# Editing a nanobody against a Bacteroidota acylphosphatase

A surface that mixes opposite charges with small hydrophobic patches poses an awkward chemical problem: a binder must cover the nonpolar groups without stranding the charged ones. The site studied here, on an acylphosphatase from Bacteroidota, was of this kind, with glutamates, a lysine and valines on a helix beside strands bearing aspartates and further hydrophobic residues.

Target sequence: MRKSFNIIVAGKVQGVWFRSSTLRKASDLTIVGWVRNCENGNVEIHAEGEEMDLELFVEWCKVGPELARVDDITVSEAKEVRCDDFLIANKSIG

Starting nanobody (VHH): EVQLVESGGGLVQPGGSLRLSCAASGRTSSIYDMAWFRQAPGQEREFVAGIWLSVGKNLYADSVRGRFTNSRDNSKNTLYLQMNSLRAEDTAVYYCAARVDKYSISVRNPKGLDYWGQGTLVTVSS

Predicted complex (target, then binder):
Amino acid sequence: MRKSFNIIVAGKVQGVWFRSSTLRKASDLTIVGWVRNCENGNVEIHAEGEEMDLELFVEWCKVGPELARVDDITVSEAKEVRCDDFLIANKSIG
Amino acid sequence: EVQLVESGGGLVQPGGSLRLSCAASGRTSSIYDMAWFRQAPGQEREFVAGIWLSVGKNLYADSVRGRFTNSRDNSKNTLYLQMNSLRAEDTAVYYCAARVDKYSISVRNPKGLDYWGQGTLVTVSS
Repeated sequence: MRKSFNIIVAGKVQGVWFRSSTLRKASDLTIVGWVRNCENGNVEIHAEGEEMDLELFVEWCKVGPELARVDDITVSEAKEVRCDDFLIANKSIG
Repeated sequence: EVQLVESGGGLVQPGGSLRLSCAASGRTSSIYDMAWFRQAPGQEREFVAGIWLSVGKNLYADSVRGRFTNSRDNSKNTLYLQMNSLRAEDTAVYYCAARVDKYSISVRNPKGLDYWGQGTLVTVSS
């Protein structure tokens, strides 16, 4: 069953290669969507894929890359956009 | 179908230490997260510490980081909270809570926890 999640990751999560690590993990799990840095210091992820793969993806987000310190995550259902790929959304500043 | 029982609360002087225990029973294999919350009179329940069991990662509120330590005895399904350098503002009823919903919701939000213990009182006063 396909699902779409919005995932907010809080902690020391910017400037630690979180976004590039997320892209790699999403590719490994056949997850499409995007990841961006938020102005408040969080990382925001939109993820679409099979429910089991999304569960593994969310579990990875609790850990993140080696240099990150993940203090909290918030997962909510998101509207499916039918993304074709997983992208780093560096243009969301604003 | 999950029961949580806290113990270890009591009266302690500022700067002292206590260790709280939370024994889980019932369908404990369904637990995804466990957490400690506290509530002082007239206050909302406040997150203290937690653990994401799937990844074995402990989480702490900023107010207790460096002073409180979670630990777990897997053989007994028991979560411990070692509380050091206690302060008057740590006085509260401490609750153990567990999440059994498989979707990850913030463990820091009381509404995301499905089962709660009865609480154990910690009083820090001279």

Residues are numbered sequentially along each chain, without an antibody numbering scheme. All structures and outcomes came from computational prediction, and none was measured in an assay.

In the starting model, the binder's CDR2 lay against the target's helical Glu59, Lys62 and Val63 and its strand residues Val70 to Ile73. CDR3 reached target Phe5, Glu51, Glu55, Asp71 and Asp72. Each round edited the best design so far, called the incumbent.

## Round 1: Arg99Tyr

Arg99Tyr gave a worse predicted binder. This CDR3 arginine had sat near target Lys62, an apparently unfavorable pairing of like charges, yet with tyrosine no reliable complex was obtained. The contacts did not explain the loss, and the starting design remained the incumbent.

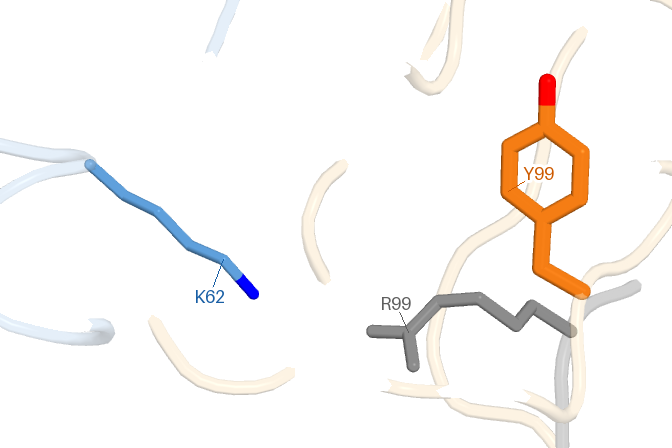
Arg99Tyr near target Lys62, with the old side chain in gray, the new one in orange and target residues in blue. Dashes in these pictures mark polar contacts in a single prediction; some don't hold up in repeat predictions, and the text doesn't count them.

## Round 2: Ser54Arg

Carrying Ser54Arg, the binder was predicted to bind better than the incumbent. The CDR2 serine had hydrogen-bonded to target Glu59, whereas arginine only grazed Glu55 and Glu59. A positive charge near these acids may have helped even without a salt bridge. Binder Val55 also gained packing on target Glu59, and binder Tyr103 on target Val75, while the tyrosine's hydrogen bond to Glu51 lapsed. The edit was carried forward.

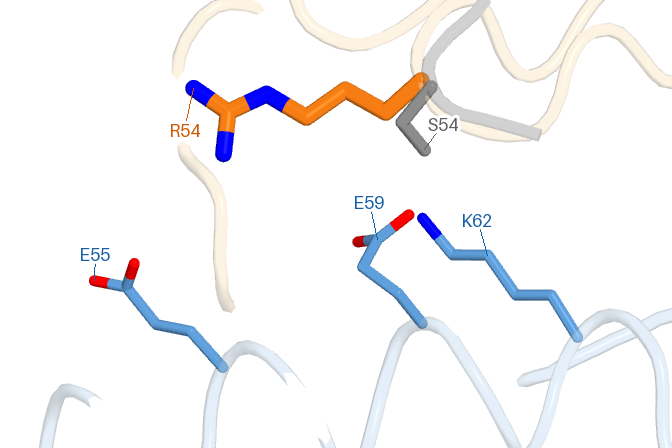
Ser54Arg beside target Glu55, Glu59 and Lys62.

## Round 3: Val55Asn and Lys102Tyr

Predicted binding after Val55Asn and Lys102Tyr was far weaker. In CDR2, Val55 had rested against target Glu59, Lys62 and Val63; in CDR3, Lys102 had formed salt bridges with target Glu51 and Glu55. The variant found no dependable pose. Losing either the nonpolar contact or the charge pairing could have been responsible, and both edits were discarded.

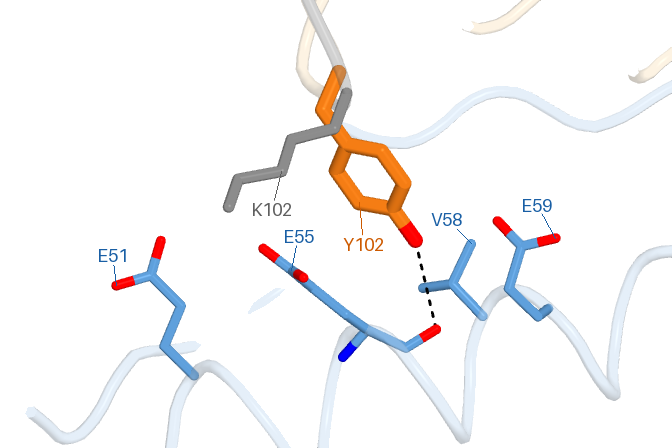
Lys102Tyr beside target Glu51, Glu55, Val58 and Glu59.

## Round 4: Leu59Pro and Tyr103Gln

Modelled affinity after Leu59Pro and Tyr103Gln stood below that of the incumbent. The CDR2 proline packed on target Asp71, which leucine had only brushed. However, the CDR3 glutamine made no lasting contact where tyrosine had covered target Phe5, Glu55 and Val75. Binder Lys57 also lost its hydrogen bonds to the backbone of target Lys62 and Val70. Either lost ring packing or a proline-distorted CDR2 was a plausible cause, and the pair was dropped.

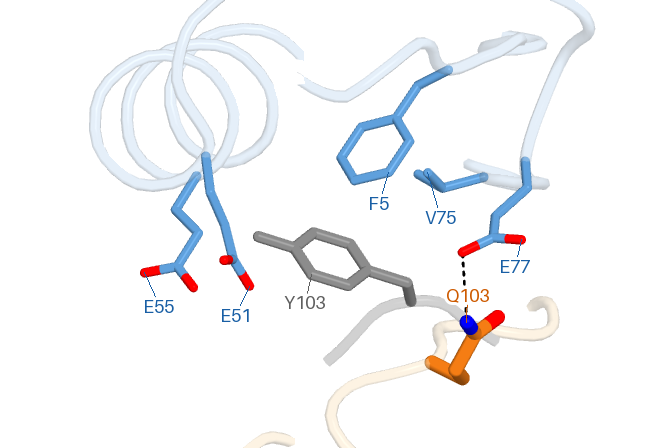
Tyr103Gln facing target Phe5, Glu51, Glu55, Val75 and Glu77.

## Round 5: Val100Thr and Ile105Asn

Val100Thr and Ile105Asn, applied together in CDR3, yielded a predicted binder about equivalent to the incumbent. Position 100 had no persistent target contact with either residue. Asparagine at 105 scarcely reached target Thr74, against which isoleucine had packed, suggesting that this packing contributed little. The incumbent was retained.

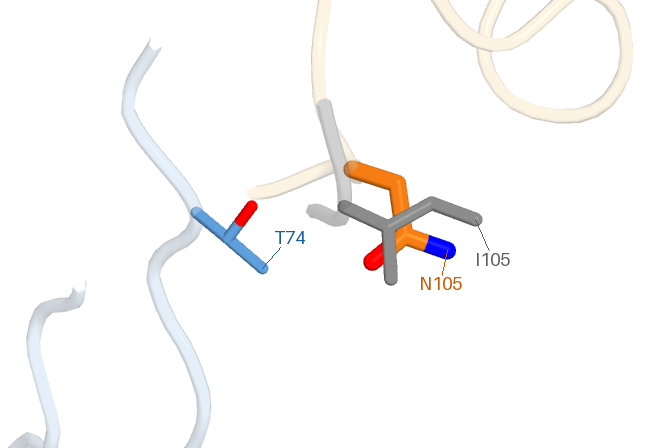
Ile105Asn next to target Thr74.

## Round 6: Trp52Phe and Ile105Phe

What Trp52Phe and Ile105Phe produced was tighter predicted binding. In CDR2, tryptophan had spanned target Lys62, Val70, Asp72 and Ile73; the smaller phenylalanine kept only Lys62 and Ile73. In CDR3, Phe105 exchanged packing on target Thr74 for light contact along Ile73 to Val75, and binder Lys102 lost its salt bridge to target Glu55. The rings may have fitted these nonpolar surfaces better, but the thinner contacts offered no clear explanation, and neither edit could be credited alone. Both entered the incumbent.

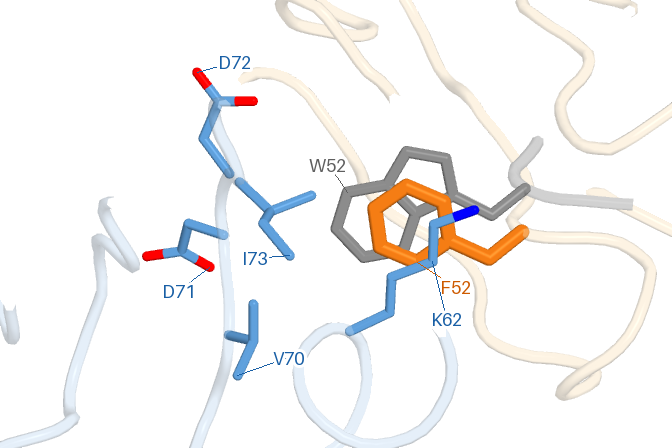
Trp52Phe among target Lys62, Val70, Asp71, Asp72 and Ile73.

## Round 7: Asp33Asn

Asp33Asn made a far worse binder in the prediction. This CDR1 aspartate had formed a salt bridge with target Lys62. Asparagine preserves its approximate shape but removes its charge, and the complex could no longer be modelled with confidence, which pointed to the charge as the important feature. Asp33 was kept.

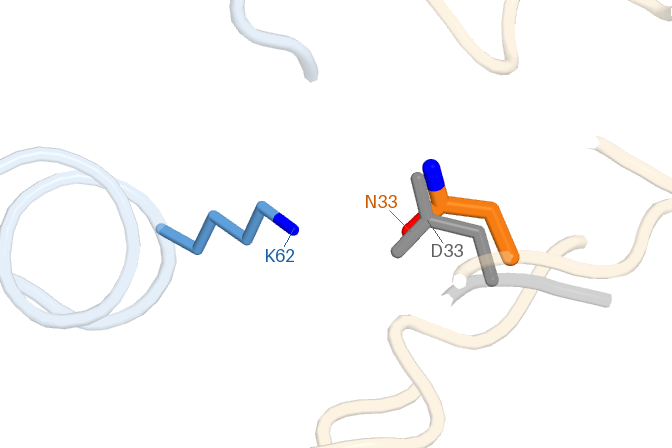
Asp33Asn opposite target Lys62.

## Round 8: Asp33Gly

With Asp33Gly, the binder was expected to bind far worse than the incumbent. Glycine removed the side chain that paired with target Lys62, and again no credible pose emerged. The similar result from two different neutral residues supported a need for the salt bridge, and the incumbent stood.

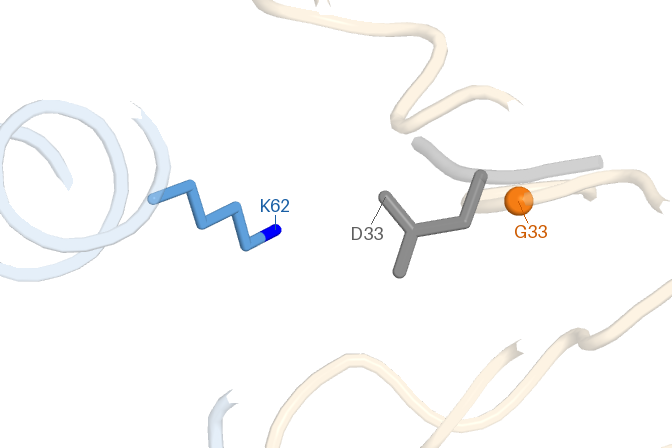
Asp33Gly opposite target Lys62.

## Round 9: Ser104Ala

Computed binding after Ser104Ala was weaker. The CDR3 serine had made a backbone-to-backbone hydrogen bond with target Val75, whereas alanine only skimmed Val75 and Ser76. Since alanine offers the same backbone groups, the effect was probably indirect, perhaps a shift of the loop. A new salt bridge from binder Arg108 to target Asp72 did not compensate, and the edit was set aside.

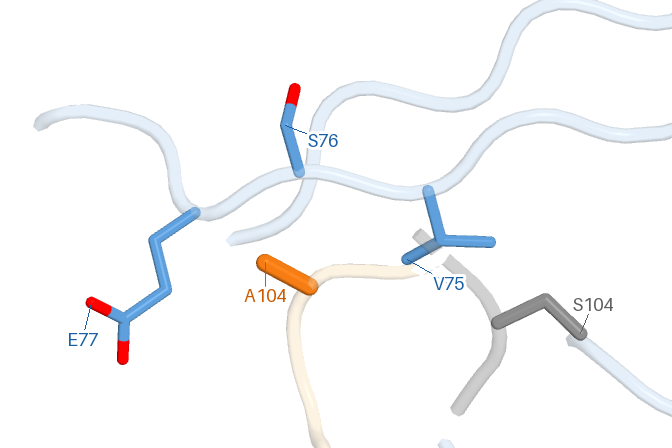
Ser104Ala near target Val75, Ser76 and Glu77, with the old binder laid onto the new pose.

## Round 10: Phe52Glu

Predicted affinity after Phe52Glu fell far below that of the incumbent. The CDR2 ring had lain against target Lys62 and Ile73, and glutamate left the binding mode unresolved. Although an acid might pair with lysine, this position apparently needed to cover the lysine's hydrocarbon stem and the isoleucine. Phe52 stayed.

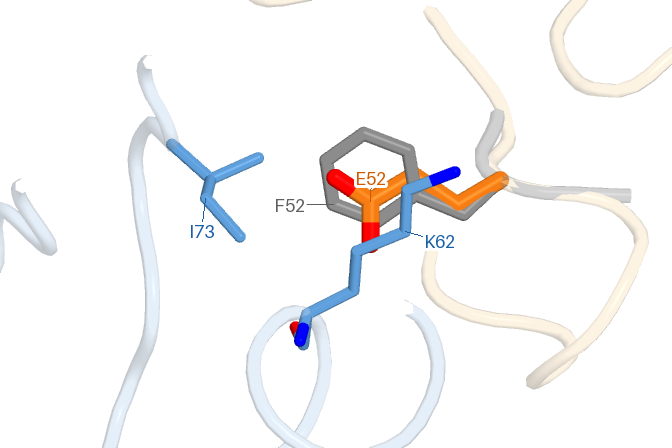
Phe52Glu near target Lys62 and Ile73, with the variant laid onto the earlier design's pose.

## Round 11: Asp33Asn and Tyr103Arg

Asp33Asn and Tyr103Arg together yielded a far looser predicted binder. They removed the CDR1 partner of target Lys62 and replaced the CDR3 ring on target Phe5, leaving no trustworthy pose. Because Asp33Asn alone had been similarly damaging, the round revealed little about arginine at 103. The variant was discarded.

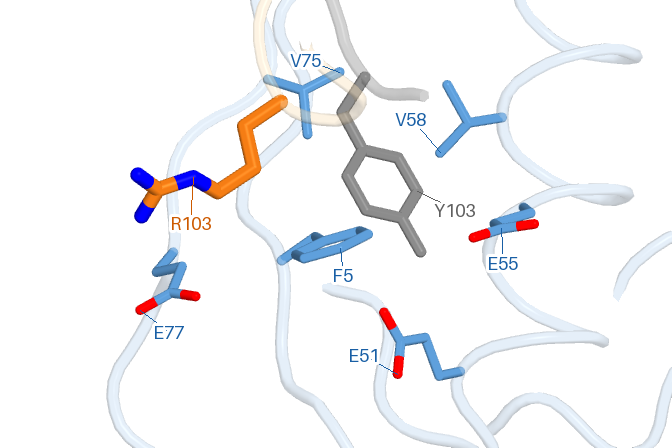
Tyr103Arg facing target Phe5, Glu51, Glu55, Val58, Val75 and Glu77.

## Round 12: Phe52Leu

Phe52Leu produced far weaker predicted binding. Leucine kept this CDR2 position hydrophobic, yet the model could not place the binder reliably. As both tryptophan and phenylalanine had supported a complex, the surface of target Lys62 and Ile73 seemed to call for a broad, flat ring. The incumbent was unchanged.

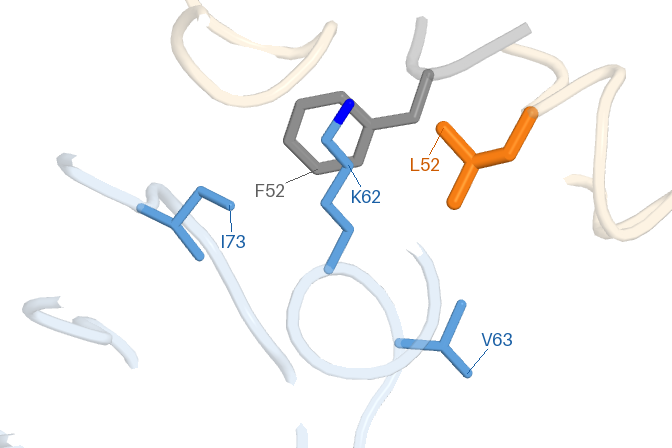
Phe52Leu near target Lys62, Val63 and Ile73.

## Round 13: Leu59Ile and Ser104Glu

Leu59Ile with Ser104Glu brought essentially no change in predicted binding. In CDR2, isoleucine packed on target Asp71 as leucine had. In CDR3, Glu104 gave up the backbone bond to target Val75, instead packing on Ser76 and Glu77 and hydrogen-bonding to the latter's backbone, at the price of bringing like charges together. Binder Ser106 lost its hydrogen bond to target Asp72, while framework Arg65 bridged to target Asp71 but approached the positive Arg69. Gains and losses may have cancelled, and neither edit was adopted.

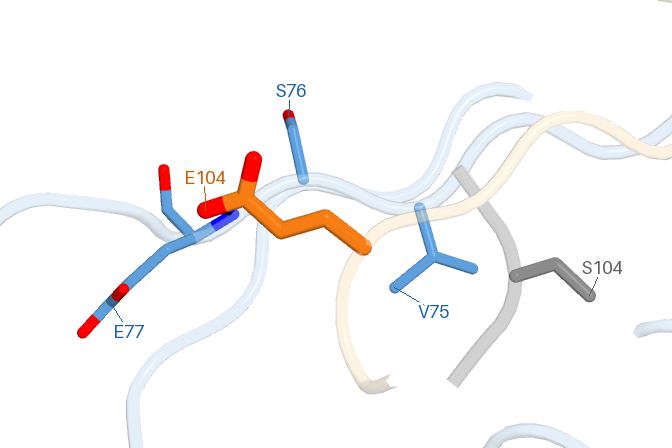
Ser104Glu near target Val75, Ser76 and Glu77, with the old binder laid onto the new pose.

## Round 14: Ser104Glu and Arg108Lys

Carrying Ser104Glu and Arg108Lys, the binder was modelled to bind worse than the incumbent. Glu104 repeated its contacts from the previous round. Further along CDR3, lysine preserved arginine's hydrogen bond to the backbone of target Asp71 and its packing on Asp72. Arginine's broader charged group may have suited these acids better, or Leu59Ile may previously have offset a cost of Glu104; the contacts did not decide. Both edits were dropped.

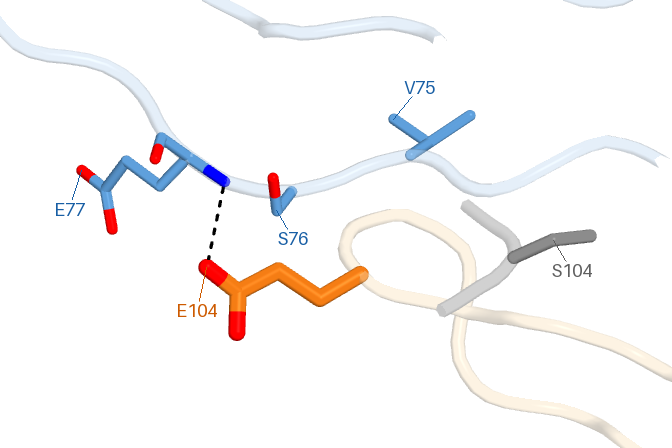
Ser104Glu beside target Val75, Ser76 and Glu77, with the old binder superimposed on the new pose.

## Round 15: Tyr103Arg and Val107Leu

Predicted binding after Tyr103Arg and Val107Leu, both in CDR3, was stronger. Arg103 retained packing on target Phe5 and added a salt bridge with Glu55, as its long stem and charged tip allow. Position 107 merely shifted its light contact from target Asp72 to Ile73. Binder Ser104 gained a hydrogen bond to the backbone of target Glu77 and Arg108 a salt bridge to Asp72, although Ser106 lost its bond to that aspartate. Arg103 was the likelier contributor, but was not tested alone. The pair was carried forward.

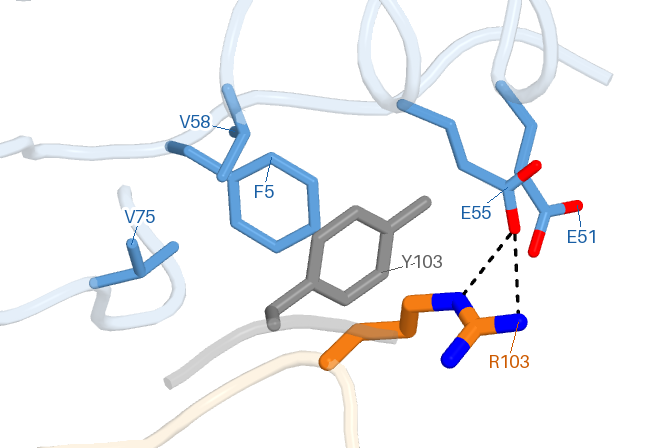
Tyr103Arg among target Phe5, Glu51, Glu55, Val58 and Val75.

## Round 16: Val55Asp and Arg103Ser

Expected affinity after Val55Asp and Arg103Ser stood far below that of the incumbent. Aspartate put a charge where CDR2 had packed on target Val63, while serine was presumably too short to keep the CDR3 contacts with target Phe5 and Glu55. No convincing pose remained. Either edit could have sufficed, and neither was kept.

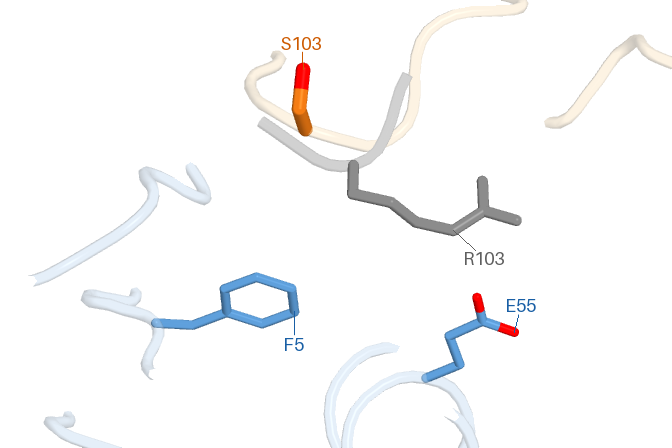
Arg103Ser facing target Phe5 and Glu55.

## The final design

The best design came from round 15 and carried Trp52Phe, Ser54Arg, Tyr103Arg, Ile105Phe and Val107Leu. It was predicted to bind far better than the starting nanobody, although the modelled interface was only moderately confident.

Final sequence: EVQLVESGGGLVQPGGSLRLSCAASGRTSSIYDMAWFRQAPGQEREFVAGIFLRVGKNLYADSVRGRFTNSRDNSKNTLYLQMNSLRAEDTAVYYCAARVDKRSFSLRNPKGLDYWGQGTLVTVSS

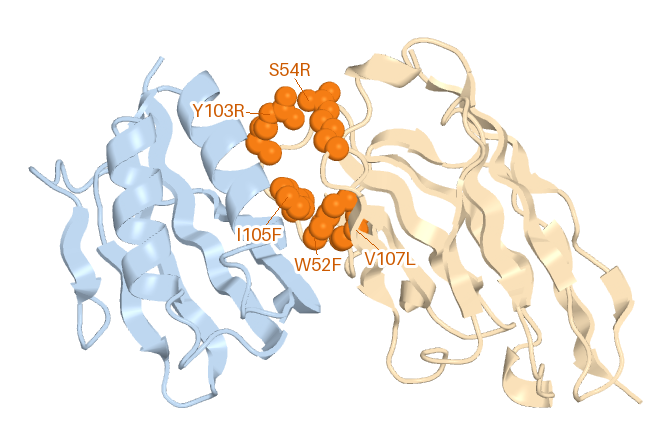
The final complex, with the target in pale blue, the binder in pale orange and side chains differing from the start as orange spheres.

## What the target wants from a binder

The predictions most clearly favored two features around target Lys62: an acid at binder position 33 and an aromatic ring at 52, which also covered target Ile73. Toward the helix glutamates they favored arginine at 54 and, less certainly, a long side chain at 103 able to pack on target Phe5, with arginine also pairing with Glu55.

Along the target's strand, the favored design placed Ser104 by the backbone of Glu77, Phe105 against Val75 and the helical Val58, and Arg108 at Asp71 and Asp72. Binder Val55 covered target Val63, though its polar replacements were tested only alongside other edits.

The predictions argued against neutralizing binder Asp33, placing leucine or glutamate at 52, or trimming Ser104 to alanine. They also disfavored replacing binder Arg99 with tyrosine, a caution that an apparent charge clash is not sufficient reason to remove a residue.